Mutating a minibinder against the Bacillaceae DUF7147 domain-containing protein

A phenylalanine on one of the target's helices is the landmark of this site, with several binder side chains gathered around its ring. The target is a DUF7147 domain-containing protein from Bacillaceae, possibly one domain of a longer chain, and the binder is an 86-residue helical miniprotein. Nothing here is measured: both the structures and the changes in binding come from computation.

Target sequence: MTQRIIKLGEGYGDVFELFTLMEAMPDRVDRLLALHTIKNDEERTSLACIFKPTNQGNFHPIYICLEGIPKPNDQRNKRYEMFKALSEQFDKPIVEFTVPPSETYHEEEQYFQQIIAVLRLNHLLPPI

Starting binder: NNIDLSELEQAFAAGLVAGREAAKKIFKEAGGDKDKQIKALEDAIKPYEDYLKKSKGKDSKKDKIAREAVKIAIKLLKKYILFPRN

Computed backbone of the complex, before any changes:
């Protein structure tokens, strides 16, 4: 397995941890992702970043803020606007998908494996 | 004394946990008072900045890992200063 999803801000949905990692490892930022869903009749968005592997590893770590952005289209949503600003700063587009909510899976790891499969089918990760 | 990727990511994880727990405590204690939040966040950053100054020039792997974790904690706490909670 060459990809691993690592959840940030567990239980809080705080995207500042993701932004901190992107700024700490700017040369490793590969892809910016927004995964849109509807949870309890509310829009929710997971923000994620795929990072390049190092020389010593073959993993593309994928850090995710799982469903951490409520109402992403709300004009007051400064956190989503910061992600857009980072997209411009890194000159990398935010790739957007609509996905089922994580609660449709009994196990979080099964949800993450579906996300990885979607990314591979869209040529955002190397095939295995 | 190079840090490998696993050690660096462990340092980043530790720095994120430290910053998250400090911010959580600050927001609980300050409530929605933004001036208290900013002051407490600045106070939490200061010991980390002092550590970076005091550890400058120490070259052990342990010192390098600790500095990387501290840098991450500072970066995270500074983002909370920009976006205080209600």
């Amino acid at each position: 397995m060459t990809q691993r999803i690592i959840k940030l801000g567990e239980g809080y949905g705080d995207v500042f941890e993701l932004f901190t990692l992107m700024e700490a490892m700017p040369d490793r930022v590969d892809r910016l992702l927004a995964l849109h869903t509807i949870k309890n009749d509310e829009e929710r968005t997971s923000l994620a970043c795929i990072f390049k592997p190092t020389n010593q590893g073959n993993f593309h770590p994928i850090y995710i803020c799982l469903e951490g952005i409520p109402k992403p289209n709300d004009q007051r949503n400064k956190r989503y606007e910061m992600f857009k600003a980072l997209s411009e700063q890194f000159d990398k587009p935010i790739v957007e998908f609509t996905v089922p909510p994580s609660e449709t899976y009994h196990e979080e790891e099964q949800y993450f494996q579906q996300i990885i499969a979607v990314l591979r089918l869209n040529h955002l990760l190397p095939p295995i | 004394n190079n840090i490998d990727l696993s050690e660096l990511e462990q340092a980043f994880a530790a720095g994120l946990v430290a910053g998250r727990e400090a911010a959580k405590k600050i927001f609980k204690e300050a409530g929605g008072d933004k001036d208290k939040q900013i002051k407490a966040l600045e106070d939490a950053i200061k010991p980390y900045e002092d550590y970076l100054k005091k550890s400058k020039g120490k070259d052990s792997k342990k010192d390098k890992i600790a500095r990387e974790a501290v840098k991450i904690a500072i970066k995270l706490l500074k983002k909370y200063i920009l976006f205080p909670r209600n």

That landmark is target Phe16, and the same helix carries Glu17, Thr20, Leu21, Glu23 and Ala24. The binder meets this surface with its first and third helices and its C-terminal loop. Each trial is built on the best design so far and compared with it.

Trial 1. When you put K79M into the binder, predicted affinity for the target falls. Binder Lys79, in the third helix, lays its chain against target Phe16, Phe19 and Thr20 and makes a salt bridge with Glu23. Methionine stays against the aromatic rings but loses Thr20 and, having no charge, the salt bridge. Lysine probably suits this spot because it offers a greasy stem to the rings and a positive tip to the acid. The starting design stays.

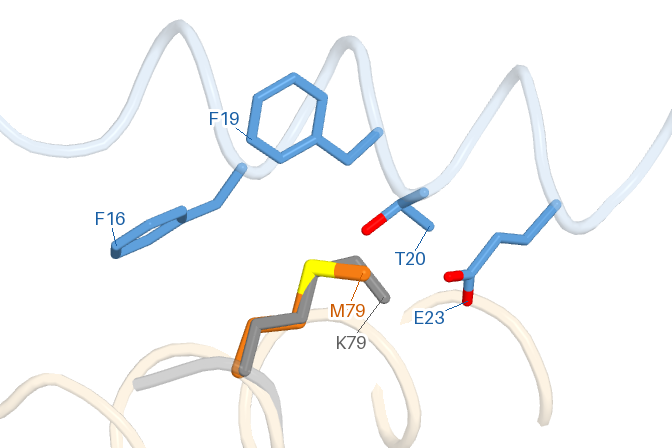
K79M beside target Phe16, Phe19, Thr20 and Glu23, with the old side chain in gray, the new one in orange and target residues in blue. Dashes in these pictures mark polar contacts in a single prediction; the text goes by what most predictions agree on, which may be fewer bonds.

Trial 2. With L5A and F83Y together, predicted binding improves. At binder position 5, in the first helix, alanine touches target Thr54 just as leucine does. In the C-terminal loop, Tyr83 keeps the phenylalanine's contacts with target Phe16 and Met82 but not with Lys78. Tyrosine adds a hydroxyl, which may be more comfortable at a partly exposed edge. Still, the contacts don't explain the gain, and neither mutation can take the credit alone. Both are carried forward.

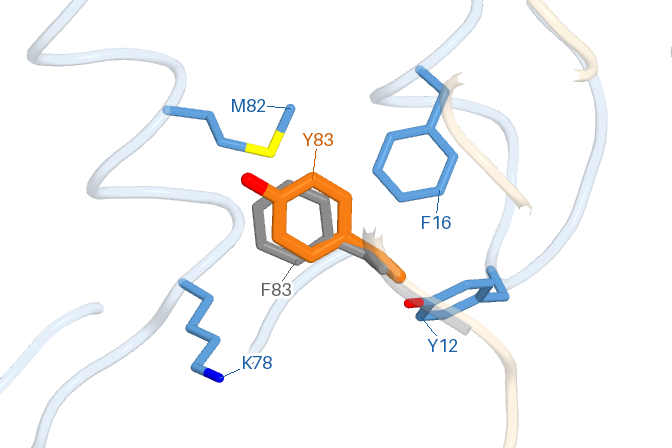
F83Y with target Tyr12, Phe16, Lys78 and Met82.

Trial 3. K79M again, now on the updated binder: predicted binding is down against the best design so far. This time Met79 reaches target Glu23 as well as Phe16 and Phe19, but the salt bridge and the Thr20 contact are still gone. Elsewhere, binder Lys75 picks up target Ala24, while binder Phe12 loses Ala24 and binder Leu16 loses target Thr20. Merely touching the glutamate seems a poor substitute for pairing with its charge, and Lys79 stays.

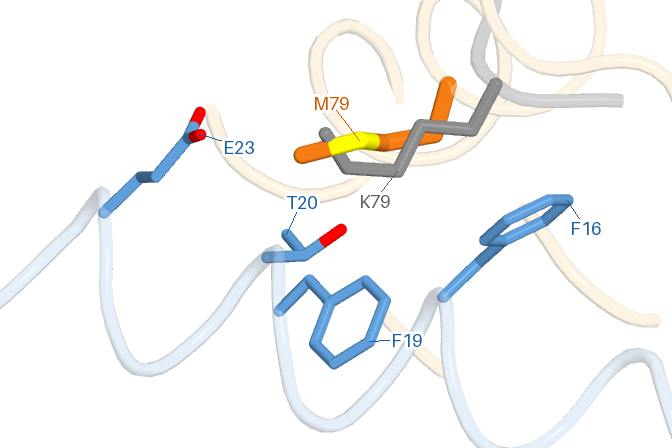
K79M with target Phe16, Phe19, Thr20 and Glu23.

Trial 4. The R20Y plus I72T variant should bind the target much less tightly than the best design so far. Before the change, binder Arg20 in the first helix lies against target Gly9 and pairs with Glu17, while binder Ile72 in the third helix rests on target Thr20. The variant cannot be placed on the target with any confidence, so there are no new contacts to read. Losing a charge pair and shrinking a hydrophobic side chain are both plausible causes, and this trial cannot separate them. Neither mutation is kept.

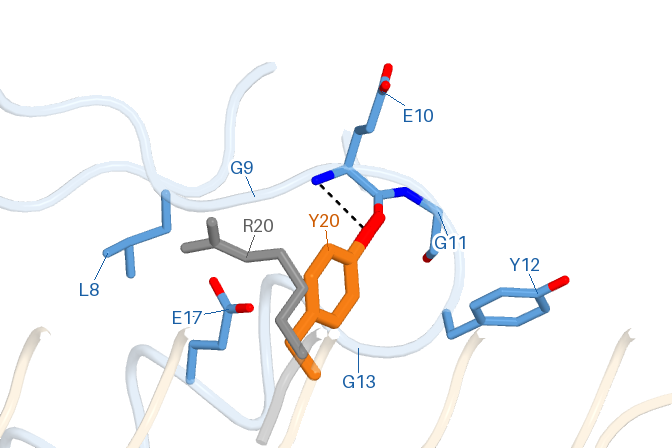
R20Y with the target stretch from Leu8 to Gly13, and Glu17.

Trial 5. The R85K variant's predicted affinity is maintained. Binder Arg85, in the C-terminal loop, leans on target Tyr12, and lysine does the same. Both are long, flexible and positive, so this contact apparently has no special need for arginine's guanidinium group. With nothing gained, the design keeps Arg85.

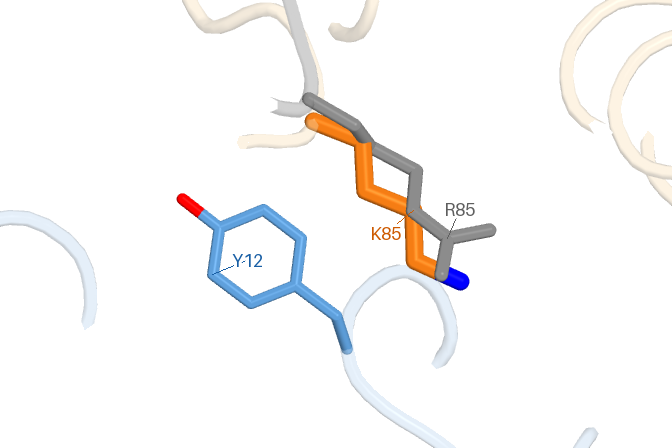
R85K next to target Tyr12.

Trial 6. Set F12W against the best design so far, and the variant is predicted to bind far more weakly. Binder Phe12, in the first helix, sits on a hydrophobic patch made of target Leu21, Ala24 and Met25. Tryptophan holds on to Ala24 and Met25 but loses Leu21. The likely reading is that the larger indole cannot settle into the space a phenyl ring occupies, so more hydrophobic surface buys a poorer fit. Phe12 stays.

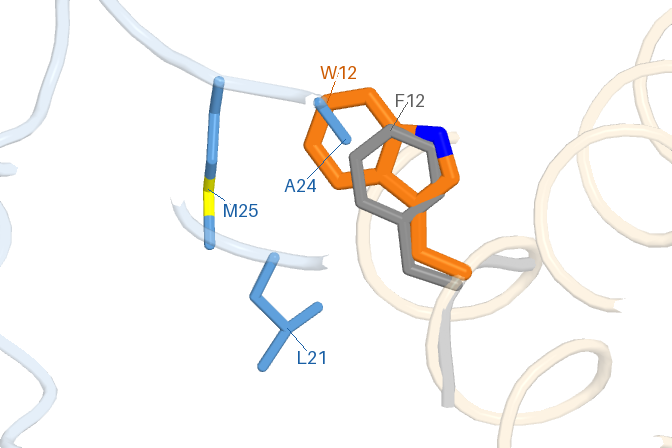
F12W with target Leu21, Ala24 and Met25.

Trial 7. Put R20M into the binder, and modelled affinity drops sharply. Methionine still touches target Glu17, but the salt bridge and the Gly9 contact disappear. Other parts shift: binder Glu9 gains a hydrogen bond to target Tyr63, and binder Tyr80 leaves target Gly13 to hydrogen-bond with Asp14. These evidently don't compensate. This single mutation isolates Arg20 and suggests that target Glu17 needs a positive partner, which also fits trial 4. The arginine is retained.

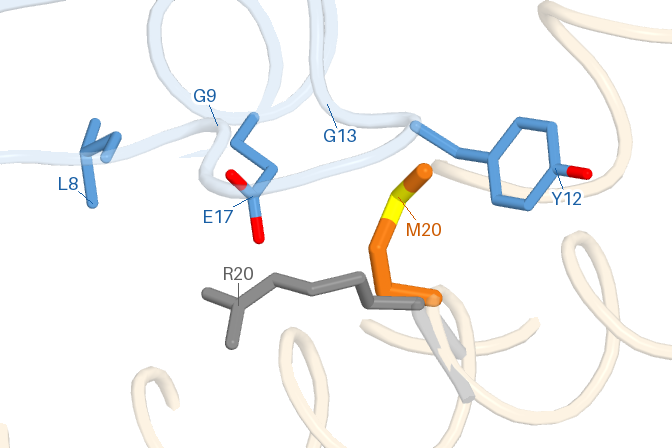
R20M with target Leu8, Gly9, Tyr12, Gly13 and Glu17.

Trial 8. After L16Y and L76F, computed binding deteriorates badly. Binder Leu16, in the first helix, lies over target Glu17, Thr20 and Leu21, and binder Leu76, in the third, lies over target Phe16 and Glu17. With both made aromatic, no trustworthy bound arrangement emerges. These leucines sit at the center of the interface, so bulkier rings may well prop the helices apart, though either one could be responsible. Both leucines stay.

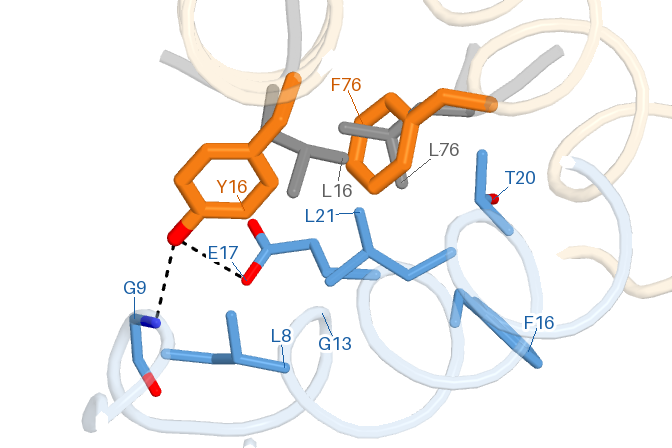
L16Y and L76F with target Leu8, Gly9, Gly13, Phe16, Glu17, Thr20 and Leu21.

Trial 9. K79G on the binder takes predicted binding down. Glycine makes no lasting contact with the target, giving up Phe16, Phe19, Thr20 and the Glu23 salt bridge, and it may also loosen the helix. Binder Glu9 gains contact and a hydrogen bond with target Tyr63, while binder Arg85 ends up near the like charge of target Arg79. What glycine and methionine share is the loss of Thr20 and of the charge pair, which points to those as lysine's contribution. Lys79 remains.

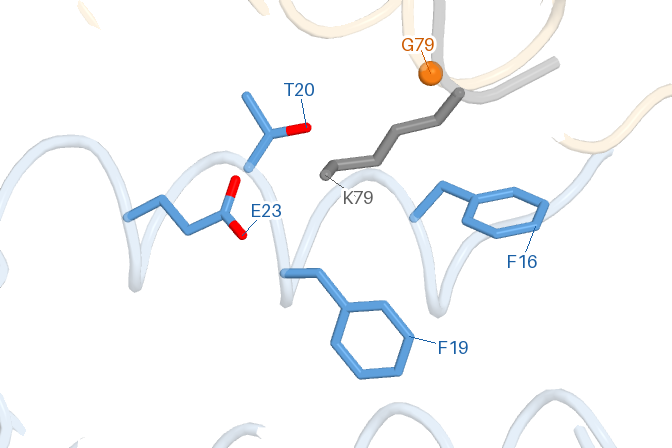
K79G with target Phe16, Phe19, Thr20 and Glu23.

Trial 10. The S6A variant should bind more tightly than the best design so far. Binder Ser6, early in the first helix, has no consistent target contact, whereas alanine nestles against target Thr54. Binder Glu9 also settles against target Tyr63 with a hydrogen bond, and binder Tyr80 hydrogen-bonds to the backbone of target Gly13. Alanine favors helices more than serine does, so it may steady this end while adding a small nonpolar contact. The Glu9 bond also appears in trials 7 and 9, so it is no guarantee of improvement. S6A is carried forward.

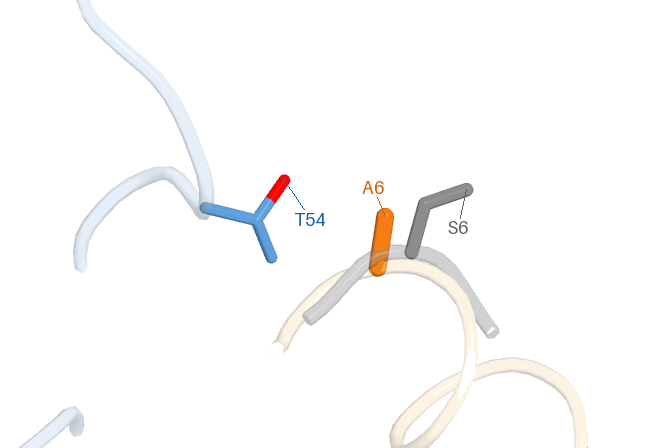
S6A next to target Thr54.

Trial 11. With A23P and I72N, predicted affinity decreases steeply. Binder position 23 stays clear of the target either way, but proline inside the first helix removes a backbone hydrogen bond and tends to kink it. Polar Asn72 only grazes target Thr20 and Ala24, where isoleucine rests properly on Thr20. The wider interface rearranges too: binder Phe12 trades target Met25 for Thr20, binder Leu16 loses Thr20 and binder Glu9 slips off target Tyr63, while binder Lys79 gains a hydrogen bond to Thr20 and contact with target Met82. A distorted helix, a lost hydrophobic contact or both could explain the result, and neither mutation is kept.

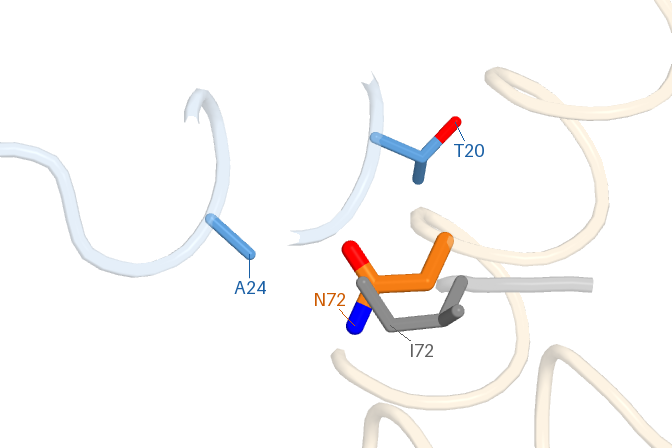
I72N with target Thr20 and Ala24.

Trial 12. Compared with the best design so far, A13L is predicted to bind tighter. Binder Ala13, in the first helix, makes no steady contact, while leucine reaches Tyr63 on a target strand. It probably fills unused space beside the ring, extending the hydrophobic surface formed by binder Phe12 and Leu16 at no cost to existing contacts. Unlike trials 6 and 8, this adds bulk at a position that was not already touching the target. A13L is carried forward.

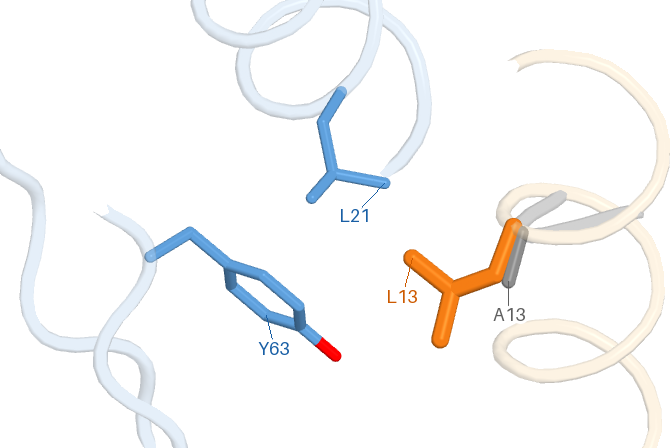
A13L with target Leu21 and Tyr63.

Trial 13. When K75Q goes into the binder, predicted affinity holds. Binder Lys75, in the third helix, only brushes target Thr20, and so does glutamine. Nearby, binder Lys79 swaps its packing against Thr20 for a hydrogen bond to it. Lys75 has no salt bridge to lose, which is probably why its charge is dispensable. The best design so far is unchanged.

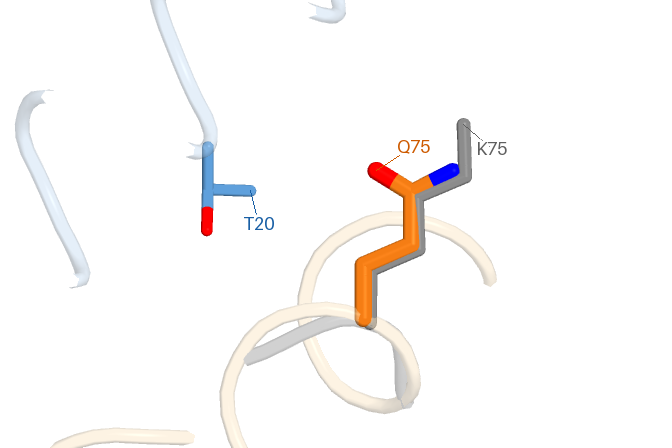
K75Q next to target Thr20.

Trial 14. After Y83V and N86V, modelled binding remains comparable. In the binder's C-terminal loop, Val83 keeps the contacts with target Phe16 and Met82 but lacks the backbone hydrogen bond that Tyr83 makes to target Arg79. Val86 skims that arginine, whereas Asn86 has no regular contact. An aromatic ring at position 83 therefore looks optional, although the mutations might offset each other. Neither is adopted.

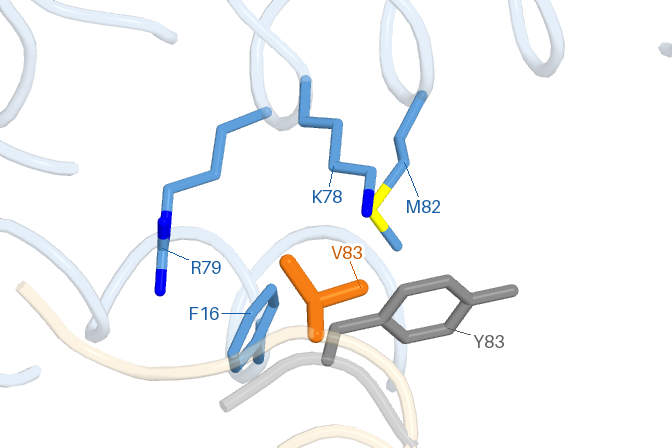
Y83V with target Phe16, Lys78, Arg79 and Met82.

Trial 15. A5E plus F12L on the binder leaves predicted binding flat. Binder Glu5 stays against target Thr54 and adds a hydrogen bond to the backbone of Asn55, while binder Ala6 loses Thr54. Binder Leu12 covers target Leu21, Ala24 and Met25, just as phenylalanine does. Read alongside trial 6, this suggests that fitting the whole patch matters more than aromaticity, though Glu5 could be masking a small cost. The pair is not carried forward.

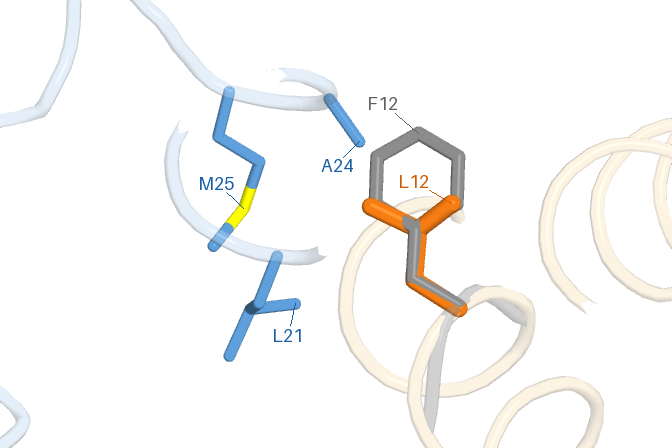
F12L with target Leu21, Ala24 and Met25.

Trial 16. The K75T variant should bind about as well as the best design so far. Threonine makes fuller contact with target Thr20 than the glancing lysine does, yet this brings no clear benefit. Since lysine, glutamine and threonine all perform similarly, binder position 75 looks like a tolerant edge of the interface. Lys75 stays.

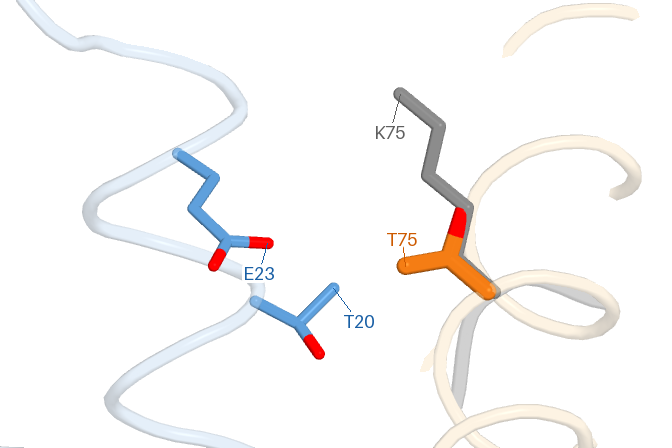
K75T with target Thr20 and Glu23.

Trial 17. The predicted affinity of the A6L plus L16K variant decreases greatly. Binder Leu6 hardly reaches target Thr54, despite being larger than alanine. Binder Lys16 forms a salt bridge with target Glu17 and touches Leu8, but abandons Thr20 and Leu21. The new charge pair probably cannot pay for the lost hydrophobic packing, especially as binder Arg20 already serves Glu17 in the parent design. Leu6 may share the blame, and neither mutation is kept.

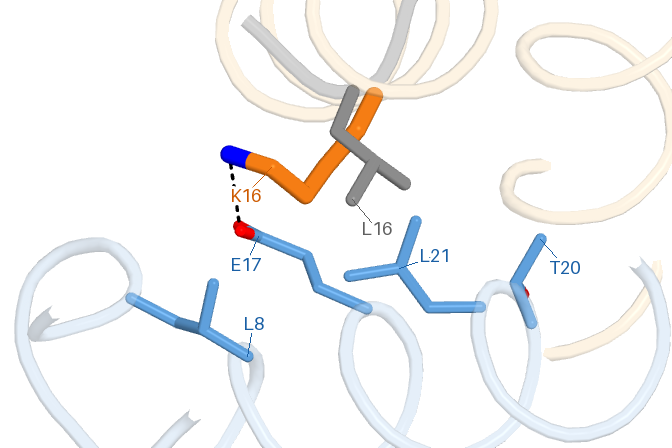
L16K with target Leu8, Glu17, Thr20 and Leu21.

The best design overall is the one from trial 12, carrying L5A, S6A, A13L and F83Y. It is predicted to bind far better than the starting design, and its interface is modelled with confidence.

Final binder: NNIDAAELEQAFLAGLVAGREAAKKIFKEAGGDKDKQIKALEDAIKPYEDYLKKSKGKDSKKDKIAREAVKIAIKLLKKYILYPRN

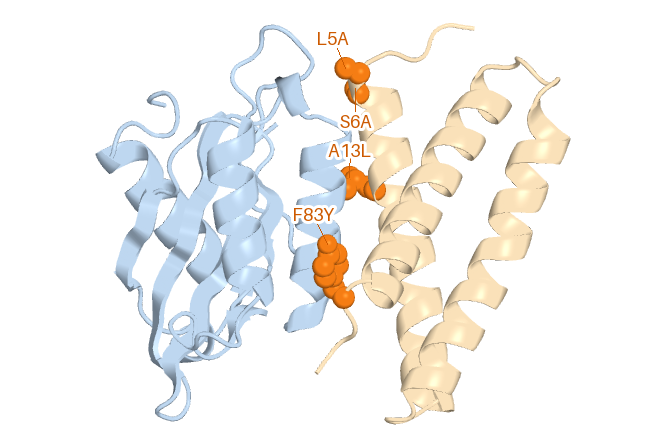
The whole final complex, with the target in pale blue, the binder in pale orange and the side chains that differ from the start as orange spheres.

So what does this target want? The predictions favor a snug hydrophobic center: phenylalanine, or perhaps leucine, at binder position 12 over target Leu21, Ala24 and Met25, and leucine at 13 against target Tyr63. They also favor keeping binder Leu16, Ile72 and Leu76 along the helix bearing target Phe16 and Thr20, although those are only tested in paired mutations. Around that center, long positive side chains do best at binder positions 20 and 79, with arginine facing target Glu17 and lysine facing target Glu23. The final model also pairs binder Glu9 with target Arg28 and binder Lys24 with target Glu10, neither of them tested directly.

At the edges, the predictions favor alanine at binder position 6 beside target Thr54 and a side chain at 83 that can cover target Phe16 and Met82, while positions 5, 75 and 85 appear more forgiving. They argue against neutral replacements for Arg20 or Lys79 and against tryptophan at 12. Less directly, they also warn against rings in place of the central leucines, a charge at 16, polar residues at 72 and proline within the first helix.